Designing a minibinder against Deinococcus heat shock protein C

The target is heat shock protein C from Deinococcus, or possibly one domain of it: MTKWPPFLYREQVYDLSHLDGFTCEYLKPAQDGKPAVTYRVFVHFGHHCFTEKKKPGDDPALEYRHVTNRDYRSFDTLRYELSRQLPALVRDLMGRKCFHTGHGNSFTIEVTSREGEQVEYEVYFKPYKEQGSRQLRLIVESAFPRDADRLENRPRTKPVKFEFLLYNTQMNRPVKVQR

Our starting binder: MKEILKNAEKVSFINDDKKITLIAFLKNGSIYEIIYDKKTKEITVKAIAEMPPIPVEPITLKDILEVAEKFKKQ

Structure prediction before any mutation:
Amino acid sequence: MTKWPPFLYREQVYDLSHLDGFTCEYLKPAQDGKPAVTYRVFVHFGHHCFTEKKKPGDDPALEYRHVTNRDYRSFDTLRYELSRQLPALVRDLMGRKCFHTGHGNSFTIEVTSREGEQVEYEVYFKPYKEQGSRQLRLIVESAFPRDADRLENRPRTKPVKFEFLLYNTQMNRPVKVQR
Amino acid sequence: MKEILKNAEKVSFINDDKKITLIAFLKNGSIYEIIYDKKTKEITVKAIAEMPPIPVEPITLKDILEVAEKFKKQ
């Protein structure tokens, strides 16, 4: 399981342990004559949950460098602060509408205001099954705030229940976008 | 890049009509996404979660398929 060392920026220490990998169990209650099912899932968070693409003029001390794919990133305090809610959102996925992004095996949830009218935070995740076992893994690849200045017209997809994603992933069945 | 695959503790493998995807979960907690595009025949490697960096060497389709088969038997 991934364990994040703290990020050190000058005199400040940013603890990242809330993004350490953990095990989550999702219960589908007994229904329609079928027994209850529990899905055991190993959850992982990627570094895009607390970094953003490096921009000109960023403080070099904020650099979050990765040499493997040359994806130059800066530590982002807003993403970091918002990421504190991610473990709770992941635990609540059974109660949330999930949407296929239209790209590969990628899905999203949108966190809205209490009135449900403004999207404040977007979380992108991918469910996987381990090769050679029934073990499920969930990678939360990125999460970031919705920019109020961003005008975006996205095609609507039908919501997908997270349970449906887990079931089909365990069965090696791709979940295709539905519009 | 063979070092990424040699250090994989678990993998996920998806073969669809457009691409072959291997997700490598390393013992040190690093996670890599390795994709072979069937149209362009290009391989991309993305660090999703990267601990200490690992030296990069080219990955081939043969490497991906051998690793997927290895873990299928487990």
């Amino acid at each position: 399981m991934t364990k994040w060392p703290p990020f050190l920026y000058r005199e400040q220490v940013y603890d990242l342990s809330h993004l350490d990998g953990f095990t989550c169990e999702y219960l589908k209650p007994a229904q329609d004559g079928k027994p209850a099912v529990t899905y055991r899932v190993f959850v992982h968070f990627g570094h895009h949950c607390f970094t953003e693409k490096k921009k000109p003029g960023d403080d070099p001390a904020l650099e979050y460098r990765h040499v493997t794919n040359r994806d130059y990133r800066s530590f982002d305090t807003l993403r970091y602060e918002l990421s504190r809610q991610l473990p709770a959102l992941v635990r609540d996925l059974m109660g949330r509408k999930c949407f296929h992004t239209g790209h590969g095996n990628s899905f999203t949830i949108e966190v809205t205001s209490r009135e449900g009218e403004q999207v404040e935070y977007e979380v992108y995740f991918k469910p996987y099954k381990e090769q050679g076992s029934r073990q499920l893994r969930l990678i939360v690849e990125s999460a970031f705030p919705r920019d109020a200045d961003r005008l975006e017209n996205r095609p609507r997809t039908k919501p997908v229940k997270f349970e449906f994603l887990l079931y089909n992933t365990q069965m090696n069945r791709p979940v295709k976008v539905q519009r | 890049m063979k070092e990424i695959l040699k250090n994989a503790e678990k993998v996920s493998f998806i073969n669809d009509d457009k691409k072959i995807t291997l997700i490598a979960f390393l013992k040190n907690g690093s996670i890599y996404e390795i994709i072979y595009d069937k149209k362009t025949k290009e391989i991309t490697v993305k660090a999703i979660a990267e601990m200490p960096p690992i030296p990069v060497e080219p990955i081939t389709l043969k490497d991906i398929l051998e690793v997927a088969e290895k873990f299928k038997k487990q």

Every structure and every change in binding here is a computer prediction, not a measurement.

Step 1. We apply Ile14Lys+Glu50Asp+Met51Lys to the starting binder, our template until something beats it. Binder Ile14 touches target Tyr128, Glu50 touches target His66 and hydrogen-bonds to Thr68, and Met51 lies against target Trp4. Predicted binding under these replacements is preserved. Lys14 gives up Tyr128, while Asp50 forms hydrogen bonds with target His47, Tyr64, His66 and Val67, and Lys51 keeps Trp4 and bonds to the backbone of target Lys3. Gains and losses may cancel, and the template stays.

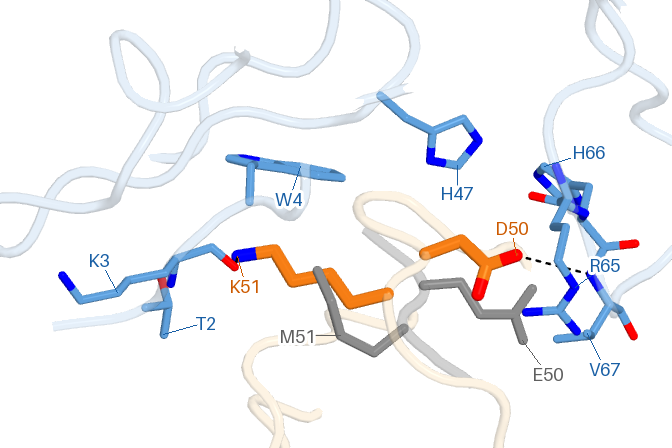
Glu50Asp+Met51Lys, with old side chains gray, new ones orange, and target residues including Trp4, His47 and His66 blue. The close-ups each come from a single predicted structure, whose polar contacts are dashed; only those that persist from model to model count as bonds in the text.

Step 2. Next comes Ile23Leu+Val45His+Val56Ser. Binder Ile23 rests against target Tyr128, while both valines only graze target Thr68. Here's what this does to the binder: it lowers predicted affinity. Leu23 keeps Tyr128 and adds target Ile139, His45 bonds to the Thr68 backbone, and Ser56 has no lasting partner. Elsewhere, binder Lys72 leaves target Gln131. Added contacts are no guarantee of a better fit, and we cannot single out a culprit.

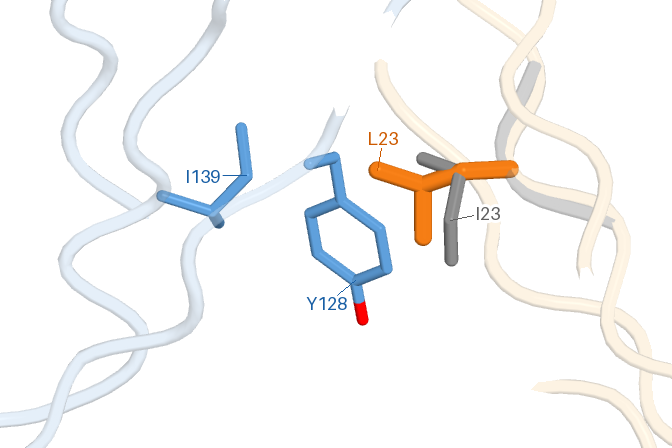
Ile23Leu beside target Tyr128 and Ile139.

Step 3. Ala49Asp changes a residue in the binder's fourth strand that touches target Trp4. Against the target, this form is predicted to perform on a par with the template. Aspartate keeps Trp4 and also reaches target Thr2, so there seems to be room for a small charged group, though no reward.

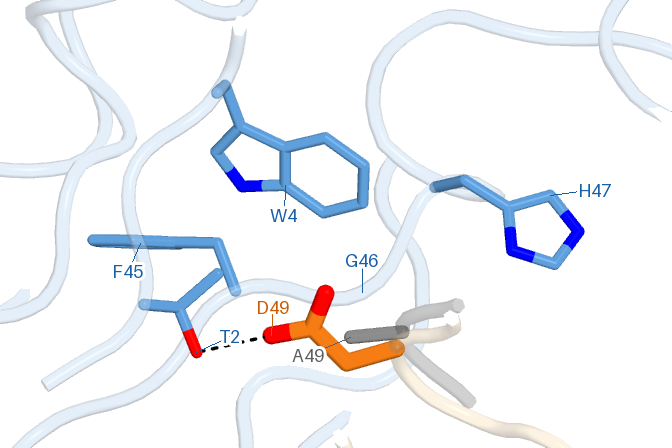
Ala49Asp near target Thr2, Trp4 and His47.

Step 4. Lys72Ser shortens a side chain on the binder's second helix that leans on target Gln131. According to the prediction, this variant binds much as the template does. Serine still touches Gln131, suggesting that the contact needs neither lysine's length nor its charge.

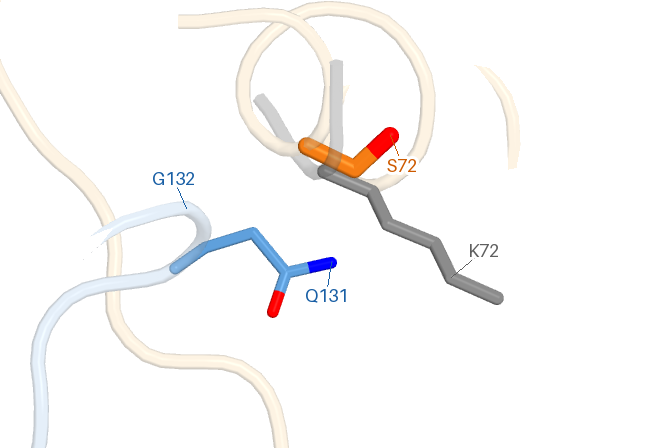
Lys72Ser beside target Gln131 and Gly132.

Step 5. Val45Ile enlarges a fourth-strand residue that only brushes target Thr68 and Asn69. Modelled binding is preserved. Isoleucine settles against Thr68, but one extra carbon beside a polar residue probably buries too little surface to matter.

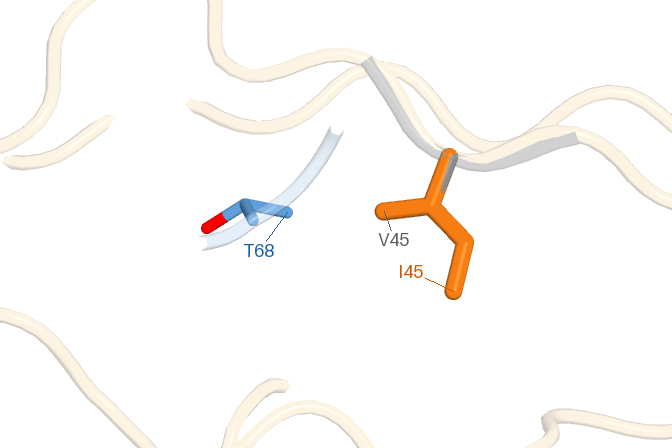
Val45Ile next to target Thr68.

Step 6. Now take Ile48Val. Binder Ile48 hydrogen-bonds through its backbone to target His47, and its side chain meets target Ile139. Here's what the replacement does: it leaves predicted affinity about the same. Valine loses Ile139 but keeps the backbone bonds, so that side-chain contact appears dispensable.

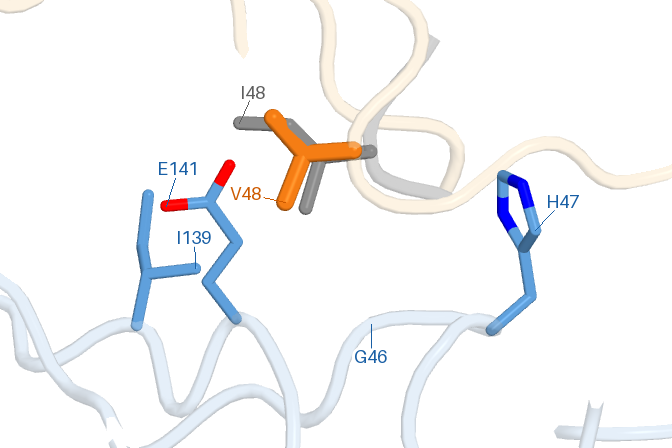
Ile48Val among target Gly46, His47, Ile139 and Glu141.

Step 7. Ile4Val trims a residue in the binder's first helix that scarcely reaches target Thr68. This form is expected to perform on a par with the template. Valine makes no persistent target contact, and there was probably little to lose.

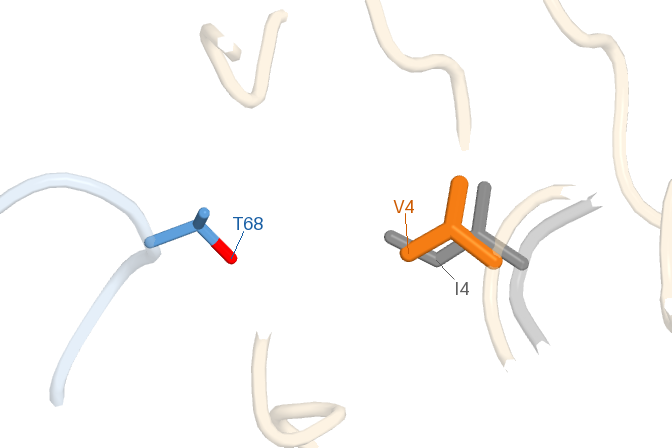
Ile4Val with target Thr68.

Step 8. Lys10Leu replaces a first-strand lysine that lies against target Glu130. According to the prediction, this variant binds far worse than the template. Leucine still touches Glu130 and now meets target Arg137, while binder Lys72 loses target Gln131. The likely reason is electrostatic: a positive charge suits the neighbouring glutamate, whereas leucine puts a greasy group between charged residues.

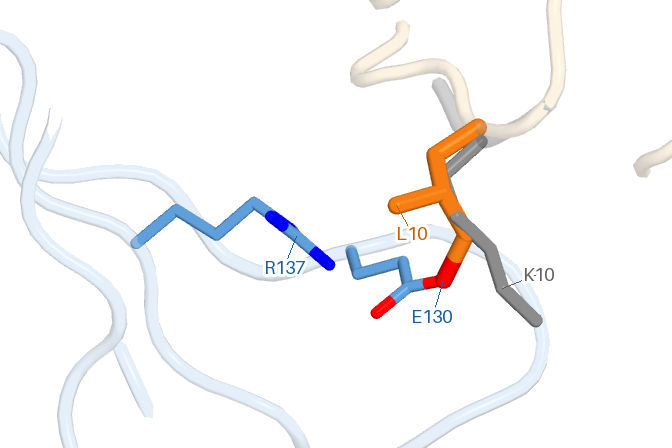
Lys10Leu beside target Glu130 and Arg137.

Step 9. We try Ile14Trp+Val56Tyr+Lys72Thr. Binder Ile14 contacts target Tyr128, Val56 skims target Thr68, and Lys72 touches target Gln131. Computed binding is preserved. Tryptophan trades Tyr128 for target Asn172, Arg173 and Pro174, while tyrosine and threonine behave much like their predecessors. Position 14 seems to have enough space around it for a large ring to find other partners.

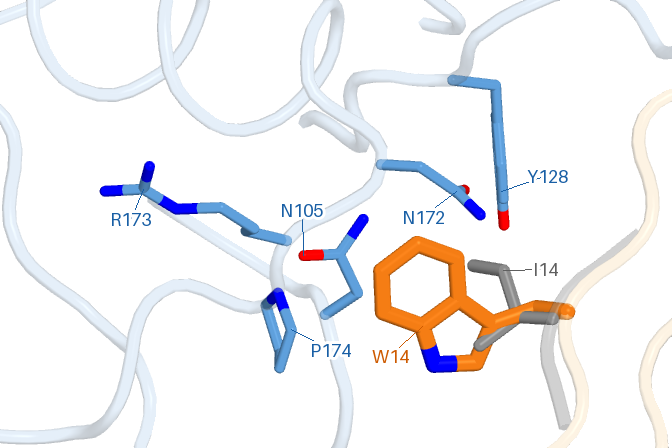
Ile14Trp with target Asn105, Tyr128 and Asn172 through Pro174.

Step 10. Consider Lys10Tyr+Val11Arg+Ile48Thr. Binder Lys10 meets target Glu130, Val11 touches target Gln131 and pairs with its backbone, and Ile48 engages target His47 and Ile139. Here's what the combination does: it sharply lowers predicted affinity. The backbone bonds at 11 and 48 survive, but their packing against Gln131 and Ile139 goes. Tyr10 sits against Glu130 and target Arg137, just as leucine did. Losing the lysine is a plausible cause, given step 8, though the other replacements may contribute.

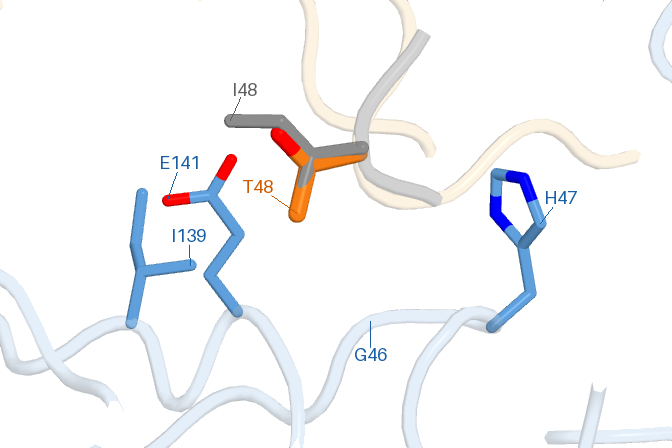
Ile48Thr among target Gly46, His47, Ile139 and Glu141.

Step 11. Ile23Glu+Glu33Gln+Lys46Leu spans three binder strands. Ile23 touches target Tyr128, Glu33 forms a salt bridge with target Lys126 while close to the like-charged target Glu141, and Lys46 forms a salt bridge with that glutamate. This form is predicted to perform far worse than the template. The binder docks differently, with Glu23 and Gln33 hydrogen-bonding to Tyr128 and Leu46 left without a steady partner. Removing the salt bridges while charging a hydrophobic contact probably undermines the original arrangement, but we cannot separate those effects.

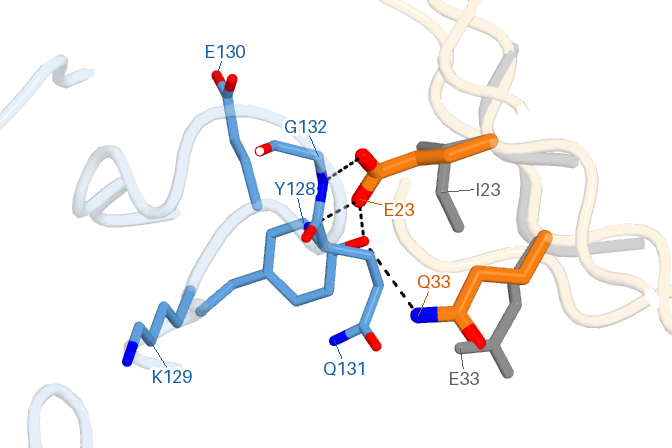
Ile23Glu+Glu33Gln near target Tyr128 through Gly132, with the old binder laid onto the new pose.

Step 12. Val11Ala shrinks the first-strand residue that touches target Gln131 and pairs with its backbone. According to the prediction, this variant binds about as well as the template. Alanine loses the packing but keeps the hydrogen bond, suggesting that the backbone matters more here. Binder Lys10 also picks up target Arg137, so merely touching that arginine is unlikely to explain step 8.

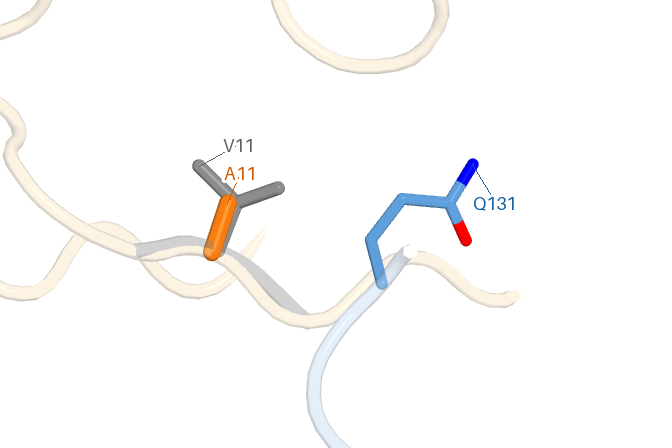
Val11Ala beside target Gln131.

Step 13. In Ile31Ala+Glu50Ile+Val56Trp, the outgoing Ile31 lies against target His44, Glu50 engages target His66 and Thr68, and Val56 grazes Thr68. Predicted binding is severely impaired. Ala31 loses His44, Ile50 presses against target His47 and His66, and Trp56 finds no stable partner. Binder Ile48 also loses its backbone bonds to His47. A cavity at 31 or a hydrophobic residue at 50 could disturb that pairing, but neither is tested alone.

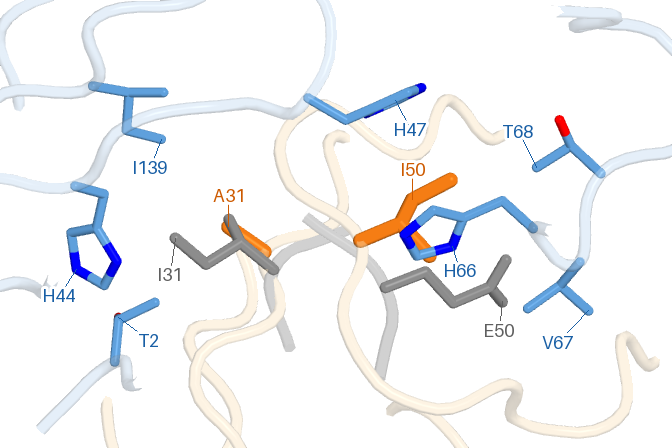
Ile31Ala+Glu50Ile with target residues including His44, His47, His66 and Ile139.

Step 14. We turn to Phe13Thr+Ala49Asn+Met51Asp. Binder Phe13 brushes target Lys129 and Gln131, while Ala49 and Met51 both touch target Trp4. Here's what these replacements do: they leave computed affinity essentially unchanged. Thr13 hydrogen-bonds to Gln131, Asn49 bonds to target Thr2, and Asp51 shifts to target Pro5. Meanwhile, binder Phe25 and Phe71 lose target His44 and Gln131 respectively, which may offset any gain.

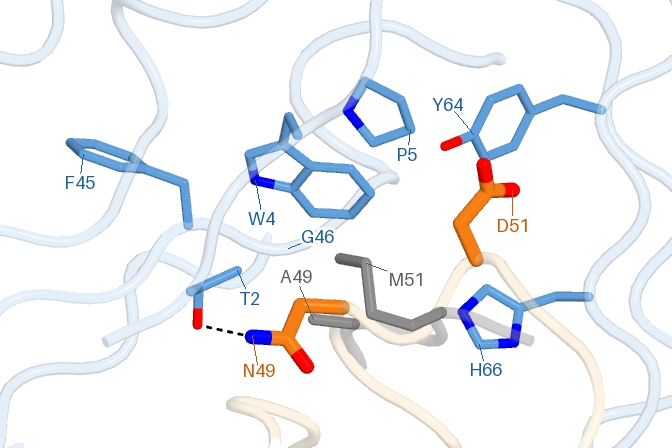
Ala49Asn+Met51Asp near target residues including Thr2, Trp4 and Pro5.

Step 15. Still on the starting template, we make Ser12Ala+Val45Ile+Glu50Asp. Binder Ser12 touches target Tyr128 and bonds to the backbone of target Lys129, Val45 skims target Thr68 and Asn69, and Glu50 engages target His66 and Thr68. This form is predicted to perform better than the template, and takes its place. Ala12 keeps Tyr128 without the hydrogen bond, Ile45 has no steady contact, and Asp50 touches target Val67 and bonds through its backbone to target His47 and Tyr64. The shorter acid may seat the loop better, but credit is uncertain: it appeared in step 1 without a gain, Val45Ile alone was neutral, and Ser12Ala has no separate test.

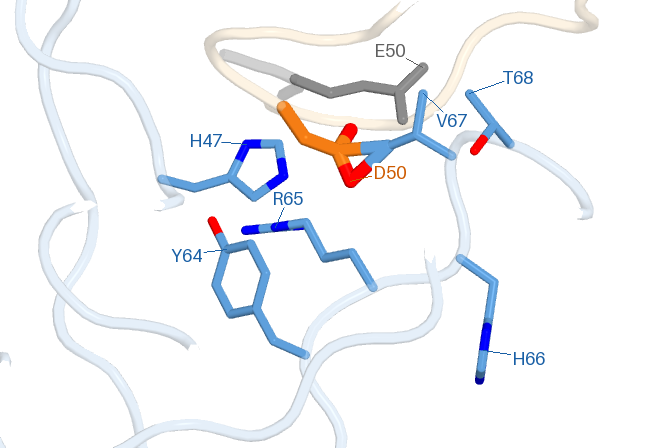
Glu50Asp beside target His47 and Tyr64 through Thr68.

Step 16. Met51Ile changes a loop residue that, in the new template, touches target Thr2 and Trp4. According to the prediction, this variant binds no differently to speak of, so methionine stays. Isoleucine retains Trp4 and drops Thr2, suggesting that either hydrophobic side chain serves about equally.

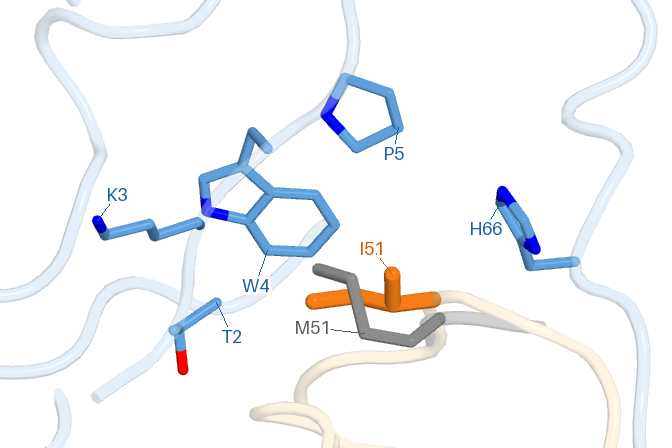
Met51Ile with target Thr2 through Pro5, and His66.

Step 17. Met51Asp puts an acid in place of that same methionine against target Thr2 and Trp4. Predicted binding is improved, and this becomes the template. Aspartate moves to target Pro5. Binder Ala47 gains a backbone hydrogen bond to target His47, while Ile48 loses part of its bonding there and Asp50 loses its backbone bonds to target His47 and Tyr64. A short acid may let the loop settle more comfortably, although the contacts alone don't explain the gain. Context seems to matter, since step 14 included this replacement without a net benefit.

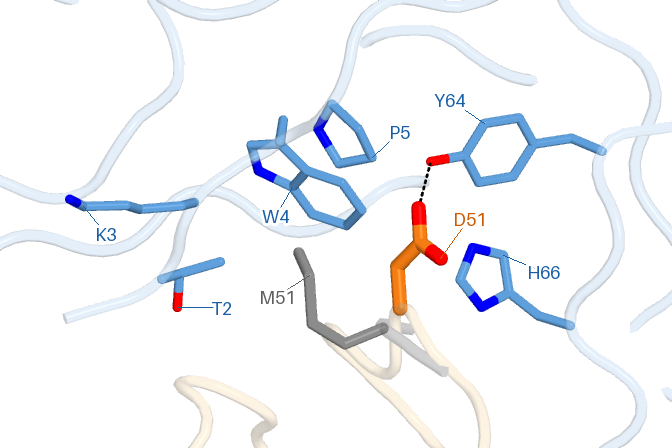
Met51Asp with target Thr2 through Pro5, Tyr64 and His66.

Step 18. Ser30Asn alters a residue in the binder's third strand that has no lasting contact with the target. Here's what it does: it raises predicted affinity, and we keep it. Asparagine has no lasting contact either, so the interface offers no direct explanation. An effect on the binder's own shape is possible.

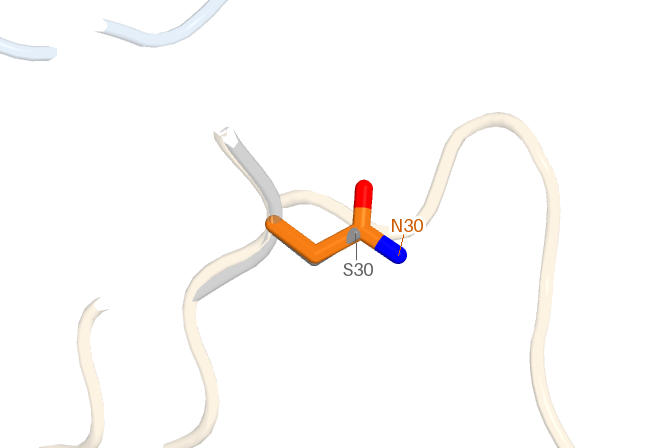
Ser30Asn, with no target residue close enough to be drawn.

The best design is therefore Ser12Ala+Ser30Asn+Val45Ile+Glu50Asp+Met51Asp. It is predicted to bind far better than the starting binder, and its interface is modelled with confidence.

Its sequence is: MKEILKNAEKVAFINDDKKITLIAFLKNGNIYEIIYDKKTKEITIKAIADDPPIPVEPITLKDILEVAEKFKKQ

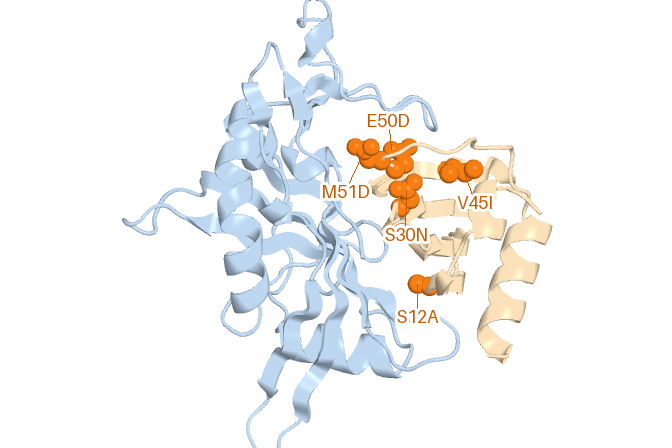
The whole final complex, with the target pale blue, the binder pale orange, and side chains that differ from the start as orange spheres.

So what does this target want? The predictions favor backbone pairing from binder position 11 to target Gln131 and from position 48 to target His47, and both tolerate a smaller hydrophobic side chain. They favor complementary charges, most clearly binder Lys10 beside target Glu130. Binder Glu33 opposite target Lys126 and binder Lys46 opposite target Glu141 probably help too, although they are only changed together. The best design also keeps a hydrophobic face, with binder Ala12, Ile14 and Ile23 around target Tyr128, and binder Phe25 and Ile31 against target His44.

In the binder's loop, the predictions favor short acids in this design: Asp50 beside target His66 and, with more direct evidence, Asp51 beside target Pro5. They also favor asparagine at 30, for reasons we cannot see. Binder positions 4, 14, 49 and 72 accept the alternatives tried. What they advise against is a hydrophobic residue in place of Lys10, and combinations that strip the salt bridges while charging position 23, or hollow out position 31 while making position 50 greasy.